Scientist: The target is a cupin 2 conserved barrel domain-containing protein from the Terrabacteria group: MMIDSGTYSNHIVTRYLADTTKFEGTSMSPVTYIDSEFVPGSFYAESVWFNEASESSPPEHSHDDFDEMLMFFGSDPKRPHDLCGEVELWIGGEKYVITESCMVFVPRGVRHCPMYFRRVDRPILHLSAGPSPNYRRDGIE

The starting design is a 70-residue minibinder: MTKKEYFKALLKEVEKILKDESKPPDAKIEEAYEYIEEYGDKLSDHAYFLLLEFKDLFAREIRRKEEEKR

The predicted pose of the binder on its target:
């Protein structure tokens, strides 16, 4: 049986929304995107590597219909708690400076962003997920 | 339209705006940014972020070519 013909082969998502070669030279290397449109029954999740600092950010917003987990992991297995950089993240209008690998729970309705990758000493893996079949942003400024 | 098709369409349009040789460099870059702000609200955070990064990458190339003309 070929892997692409198995019962759950289409549950294994290995790509992002577009060809990642379009983003070579940027600070970002997108990895995966999944939600219920891609795999019926799935909740939303996406992942990206940040290879260098970035001066851009999504605008402040909230998700009124789902809770969200923002995740940030450094890439030095000898220092598993080190983010290998610095991220500035606003949550509820308050700025947080993150230098350790972490998971950030953002309850529905709580405004968050901007989010700036200020320093990237080694690639930082950033994931976002929420228990909702679809991603939707609310209250964009 | 699927999310994949929507993201690809926005990416294609941003690229088209930036490649328009009939407009000055700063005007093309500003137009691309405004397009992302107007039509990017339905994108996930990473997808929105990627459009901004793509615009900035392309903008650096536009400005490099303009400097070569001087």
């Amino acid at each position: 049986m070929m892997i692409d013909s198995g019962t759950y082969s289409n549950h294994i998502v290995t790509r992002y929304l577009a060809d990642t070669t379009k983003f070579e030279g940027t600070s970002m290397s997108p990895v995966t995107y999944i939600d219920s449109e891609f795999v019926p029954g799935s909740f939303y999740a996406e992942s990206v590597w940040f290879n260098e600092a970035s001066e851009s950010s999504p605008p402040e917003h909230s998700h009124d219909d789902f809770d969200e987990m923002l995740m940030f992991f450094g890439s030095d297995p000898k220092r598993p708690h080190d983010l290998c950089g610095e991220v500035e993240l606003w949550i509820g209008g308050e700025k947080y400076v993150i230098t350790e690998s972490c998971m950030v729970f953002v309850p529905r309705g709580v405004r968050h962003c901007p989010m700036y990758f200020r320093r990237v000493d080694r690639p930082i893996l950033h994931l976002s997920a929420g228990p909702s079949p679809n991603y939707r942003r609310d209250g964009i400024e | 339209m699927t999310k994949k098709e929507y993201f690809k369409a926005l990416l294609k349009e941003v690229e088209k705006i930036l490649k328009d040789e009939s407009k000055p460099p700063d005007a093309k870059i500003e137009e691309a940014y405004e397009y992302i702000e107007e039509y990017g609200d339905k994108l996930s955070d990473h997808a929105y972020f990627l459009l901004l990064e793509f615009k900035d990458l392309f903008a650096r190339e536009i400005r490099r070519k303009e400097e070569e003309k001087r």

Where do they meet?

Colleague: The binder's first helix lies along target L17, A18, F23 and E37. Its third runs past target E46, M28 and P58. All structures and outcomes here are computed, not measured. Each mutant is compared with the incumbent, the best design so far.

Scientist: Does D41K strengthen the binder's hold on the target?

Colleague: No, predicted binding gets far weaker. Binder D41, in a loop, only grazes target R137 and I140, yet the mutant has no reliable placement. A positive lysine near that arginine may be unwelcome, though such faint contacts explain little.

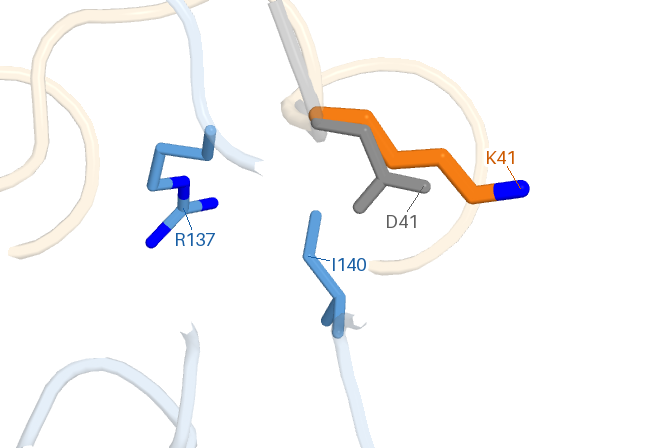
D41K laid onto the incumbent's pose near target R137 and I140, with the old side chain gray, the new one orange and target residues blue. The close-ups each come from a single predicted structure, whose polar contacts are dashed; a bond that most other predictions lack is treated as absent in the text.

Scientist: How would you rate K3R?

Colleague: Neutral for binding, most likely, so the incumbent stays. In the first helix, binder K3 packs against target Y33 and forms salt bridges with D35 and E37. Arginine keeps the charge and the D35 bridge, and trades the E37 bridge for a hydrogen bond to the target's Y135 backbone.

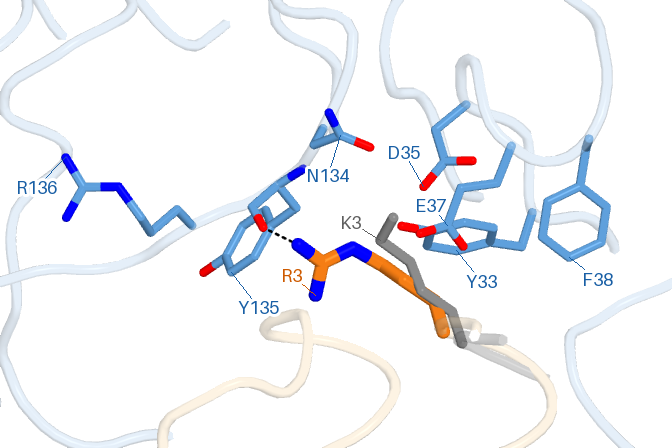
K3R with target Y33, D35, E37 and Y135.

Scientist: Suppose we introduce L50T. What happens?

Colleague: Binding would probably weaken. Binder L50, in the third helix, rests against target Y16, F23, M28 and P30. Threonine reaches only F23 and P30, and binder H46 loses its backbone hydrogen bond to target E46. A short polar side chain seems to underfill this hydrophobic patch.

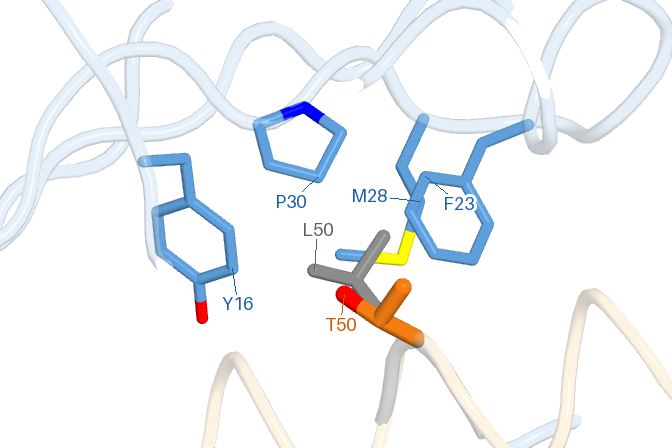
L50T with target Y16, F23, M28 and P30.

Scientist: Does S44I strengthen or weaken the complex?

Colleague: It is predicted to weaken it greatly. Binder S44, just before the third helix, hydrogen-bonds to target E46, and with isoleucine no convincing complex emerges. Losing the hydroxyl and adding branched bulk beside a carboxylate could both contribute.

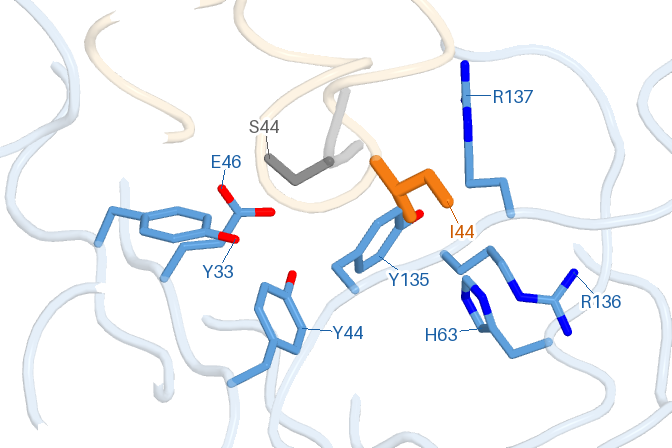
S44I laid onto the incumbent's pose near target Y33, Y44, E46 and Y135.

Scientist: What happens if we go with F49A?

Colleague: Modelled binding drops sharply. From the third helix, binder F49 nestles among target M28, F50, P58, M115 and nearby serines. The mutant's position is uncertain, presumably because a methyl group leaves that pocket largely empty.

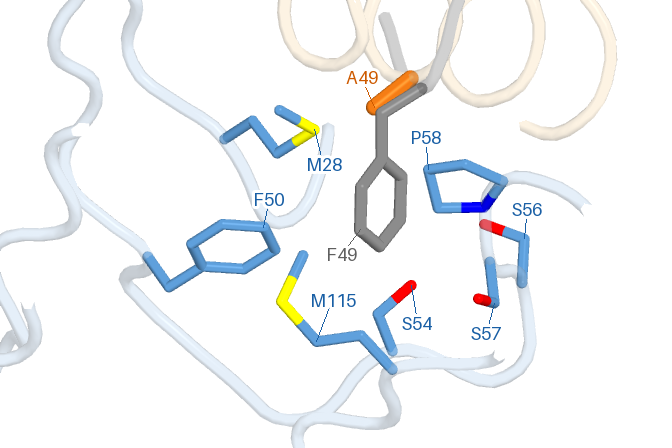
F49A laid onto the incumbent's pose among target M28, F50, P58 and M115.

Scientist: Does D41I tighten the interaction?

Colleague: No, it is expected to be much weaker, with no dependable pose. Isoleucine adds no positive charge, so repulsion from target R137 cannot be the whole story here. Perhaps aspartate helps shape the binder's loop.

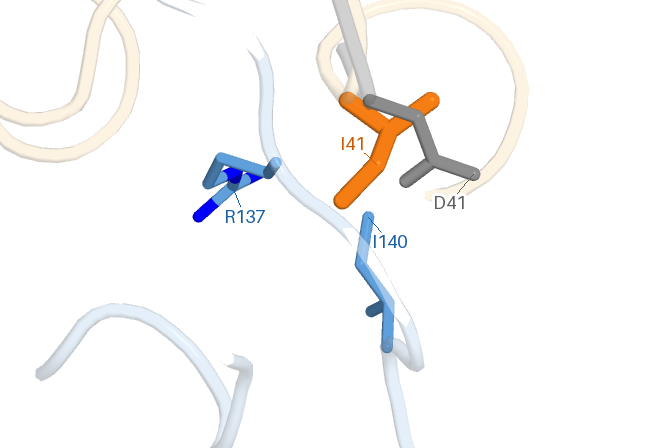
D41I laid onto the incumbent's pose near target R137 and I140.

Scientist: How does E15D rate?

Colleague: Very harmful, most likely. Binder E15, in the first helix, forms a salt bridge with target K22, and the mutant cannot be placed with confidence. Aspartate is shorter and less suited to helices, but that exposed contact hardly explains so large an effect.

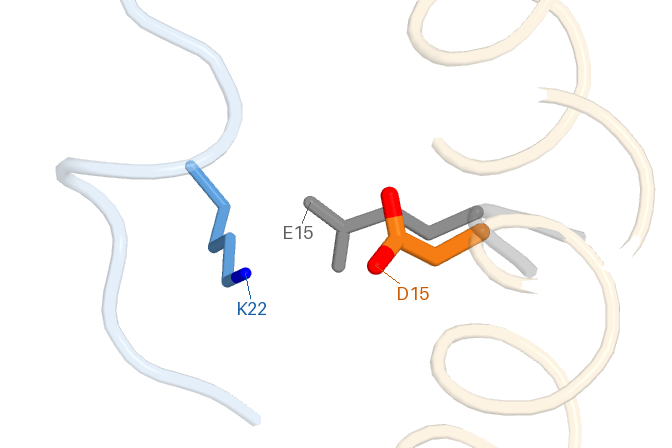
E15D laid onto the incumbent's pose beside target K22.

Scientist: Suppose the binder carries K3M instead.

Colleague: Binding would probably weaken a great deal, and no clear arrangement emerges. Methionine is long like lysine but cannot pair with target D35 and E37. Since arginine is tolerated, positive charge looks like the requirement.

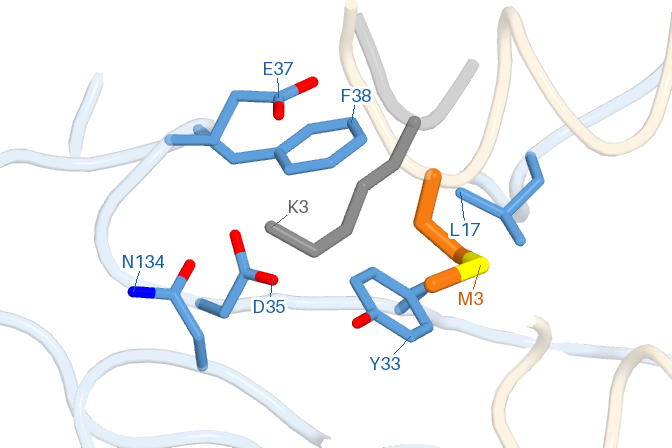
K3M laid onto the incumbent's pose near target Y33, D35 and E37.

Scientist: Does L11F make the complex stronger or weaker?

Colleague: Far weaker, by prediction. Binder L11, in the first helix, packs against target K22 and F23, and the mutant finds no settled pose. A rigid ring may be too bulky for the space leucine occupies.

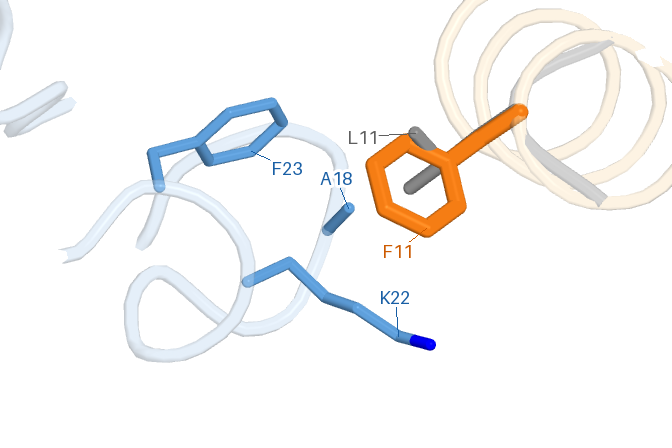
L11F laid onto the incumbent's pose near target A18, K22 and F23.

Scientist: What happens to binding with A47E?

Colleague: It gets weaker in the model. Binder A47, early in the third helix, makes a backbone hydrogen bond to target Y16. Glutamate touches target L17 instead, while binder K3 loses its salt bridge to target D35. The larger, charged side chain may nudge the binder out of position.

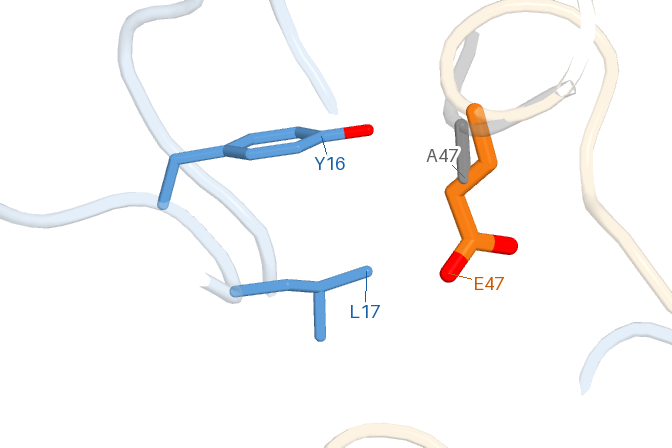
A47E with target Y16 and L17.

Scientist: Does Y48A improve the binder's grip?

Colleague: No, the predicted grip is much weaker. Binder Y48, in the same helix, lies against target P58 and P59, and with alanine the docking becomes uncertain. Aromatic rings stack well on prolines, which is probably what is missed.

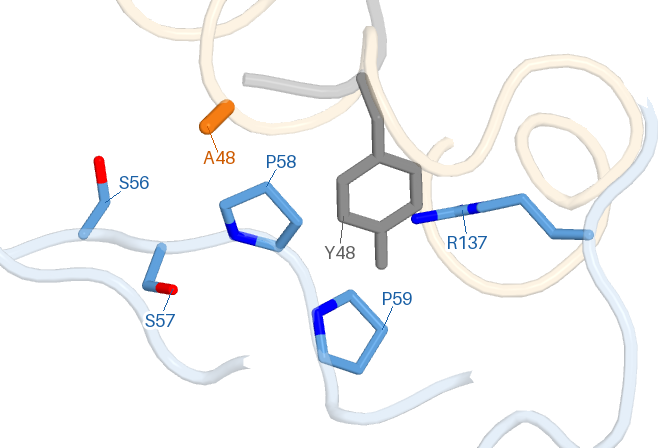
Y48A laid onto the incumbent's pose near target P58 and P59.

Scientist: What is your rating of F49P?

Colleague: Severely harmful, most likely, with no trustworthy pose. Like alanine, proline cannot fill the pocket around target M28, F50 and M115. It may also distort the helix.

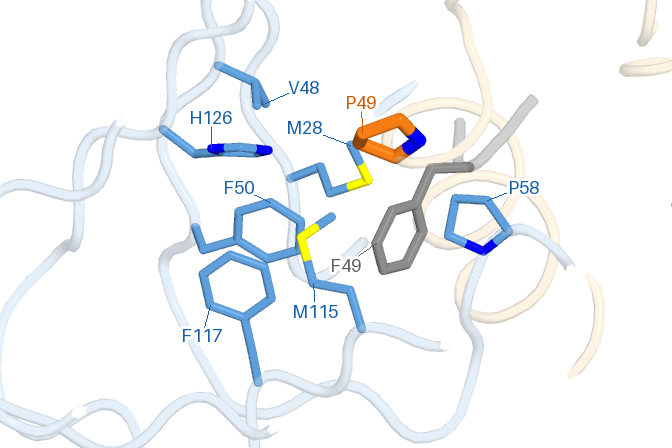
F49P laid onto the incumbent's pose among target M28, F50, P58 and M115.

Scientist: Suppose we make the mutation D56E.

Colleague: Binding would likely improve, and this mutant becomes the incumbent. Binder D56, in the third helix, just brushes target S56, and glutamate makes no lasting target contact. Binder F49 exchanges target S54 for F117, while binder L11 and E15 lose touch with target K22. These shifts don't clearly explain the gain, though glutamate's greater preference for helices might.

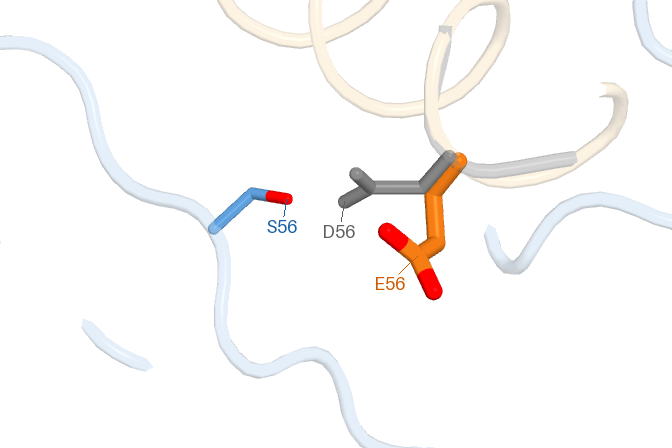
D56E beside target S56.

Scientist: With D56E carried forward, does H46Q strengthen or weaken the complex?

Colleague: The prediction is a large weakening. Binder H46, near the start of the third helix, packs against target E46, S47, V48, H126 and L127, hydrogen-bonding to H126 and, through a backbone bond, to E46. The mutant has no credible placement. Glutamine can also hydrogen-bond, so the ring's shape probably matters.

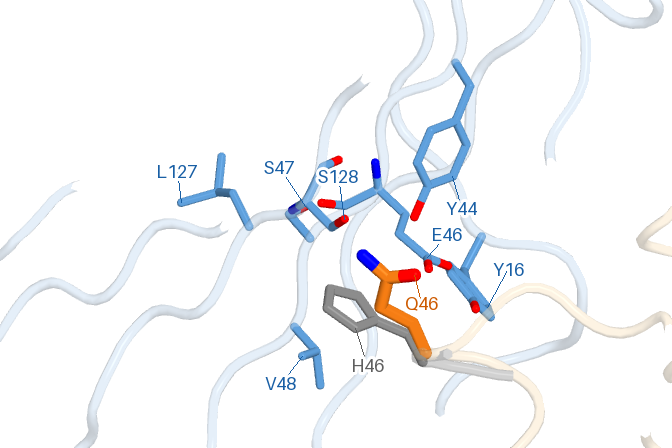
H46Q laid onto the incumbent's pose near target E46, S47, V48 and L127.

Scientist: What if we go with G40V?

Colleague: Computed binding falls steeply, and the pose is left unresolved. Binder G40, at the end of the second helix, scarcely meets target R137, so contacts offer little explanation. Glycine may permit a backbone turn that valine resists.

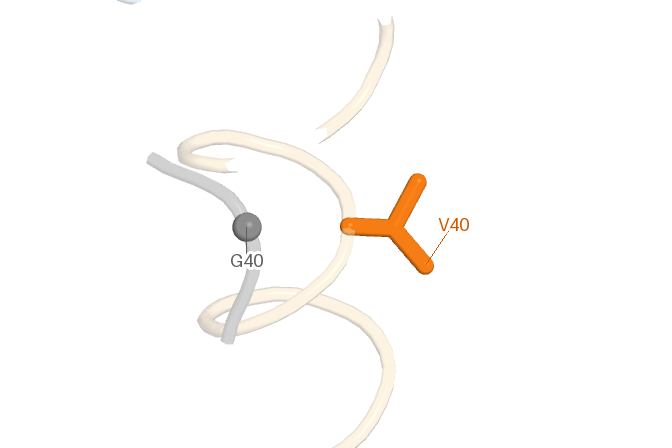
G40V laid onto the incumbent's pose, with no target residue close enough to draw.

Scientist: Does D41E strengthen the hold?

Colleague: No, it is predicted to be far weaker. In the incumbent, binder D41 packs against target I140. Glutamate keeps no stable contact, and binder L43 loses its backbone hydrogen bond to target R137. Lysine, isoleucine and glutamate all fare badly, suggesting that this loop needs aspartate's particular geometry rather than just its charge.

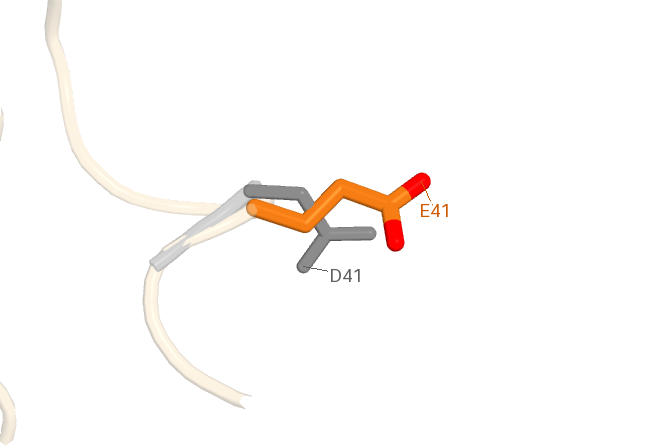
D41E with the old binder laid onto the new pose, and no target residue close enough to draw.

Scientist: How would you rate H46D?

Colleague: Very harmful, most likely, and the mutant has no well-defined pose. Like glutamine, aspartate lacks the ring that lies against target V48 and H126. It also brings negative charge close to target E46.

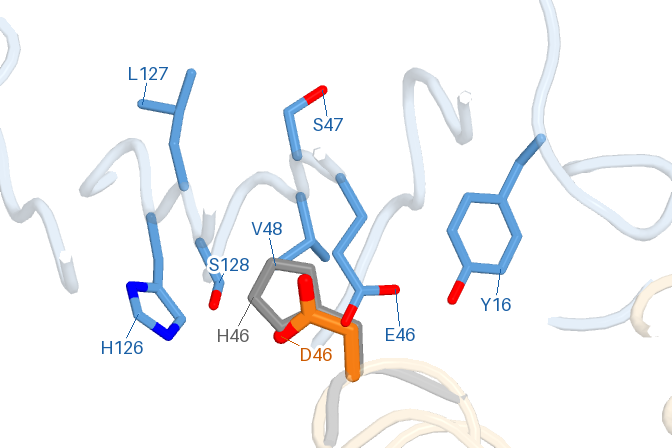
H46D laid onto the incumbent's pose near target E46, V48, H126 and S128.

Scientist: Suppose L57K is introduced.

Colleague: Binding would likely improve, so this mutant takes over as incumbent. Binder L57, in the third helix, packs against target G25 and T26. Lysine keeps that packing and adds hydrogen bonds to the backbone of target K22 and E24, plausibly because its amine reaches exposed carbonyls. Binder D41 and D45 also gain backbone hydrogen bonds with target R137 and Y135, respectively.

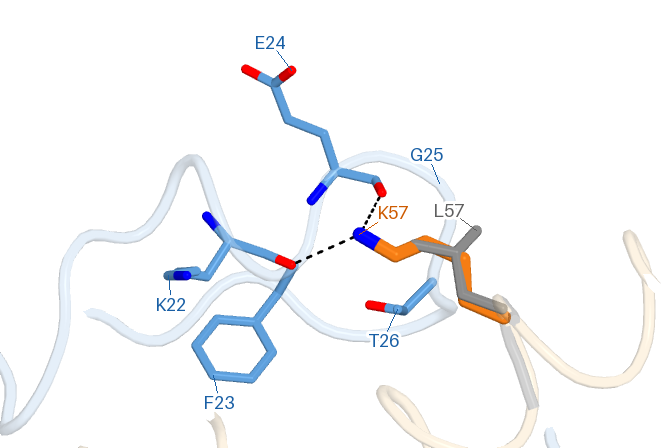
L57K with target K22, E24, G25 and T26.

Scientist: Which design is best overall?

Colleague: The one carrying D56E and L57K, which is predicted to bind far better than the start, with a confidently modelled interface: MTKKEYFKALLKEVEKILKDESKPPDAKIEEAYEYIEEYGDKLSDHAYFLLLEFKEKFAREIRRKEEEKR

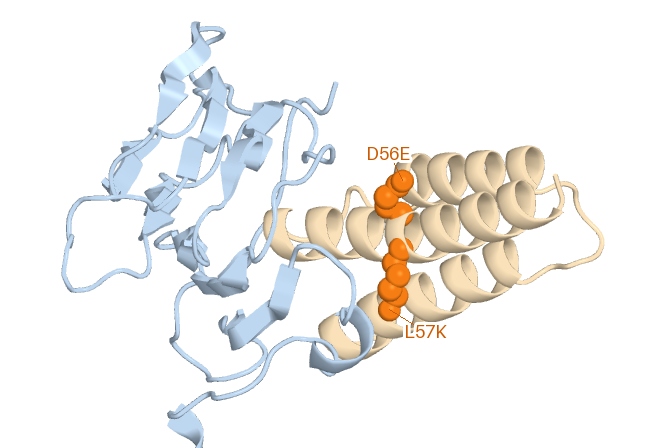
The final complex, with the target pale blue, the binder pale orange and the changed side chains as orange spheres.

Scientist: So what does this target want from a binder?

Colleague: The predictions favor a third helix anchored by H46 against target E46 and H126, Y48 on the target's prolines, F49 in the pocket by target M28 and M115, and L50 against target Y16 and F23. On that helix they also prefer a small residue at 47, glutamate at 56, and lysine at 57 to reach the target's backbone.

On the first helix, they favor a positive residue at 3 facing target D35 and E37, leucine at 11, and glutamate over aspartate at 15, although its salt bridge appears dispensable. Binder G40, D41 and S44 are best kept: in the final model, the first two make backbone hydrogen bonds with target R137, and the serine bonds to target E46.

Avoid shrinking the anchors, removing the charge at 3, or adding bulk at 11, 40, 44 or 47. Even conservative changes can be costly in these predictions, and a residue with little target contact is not necessarily free to vary.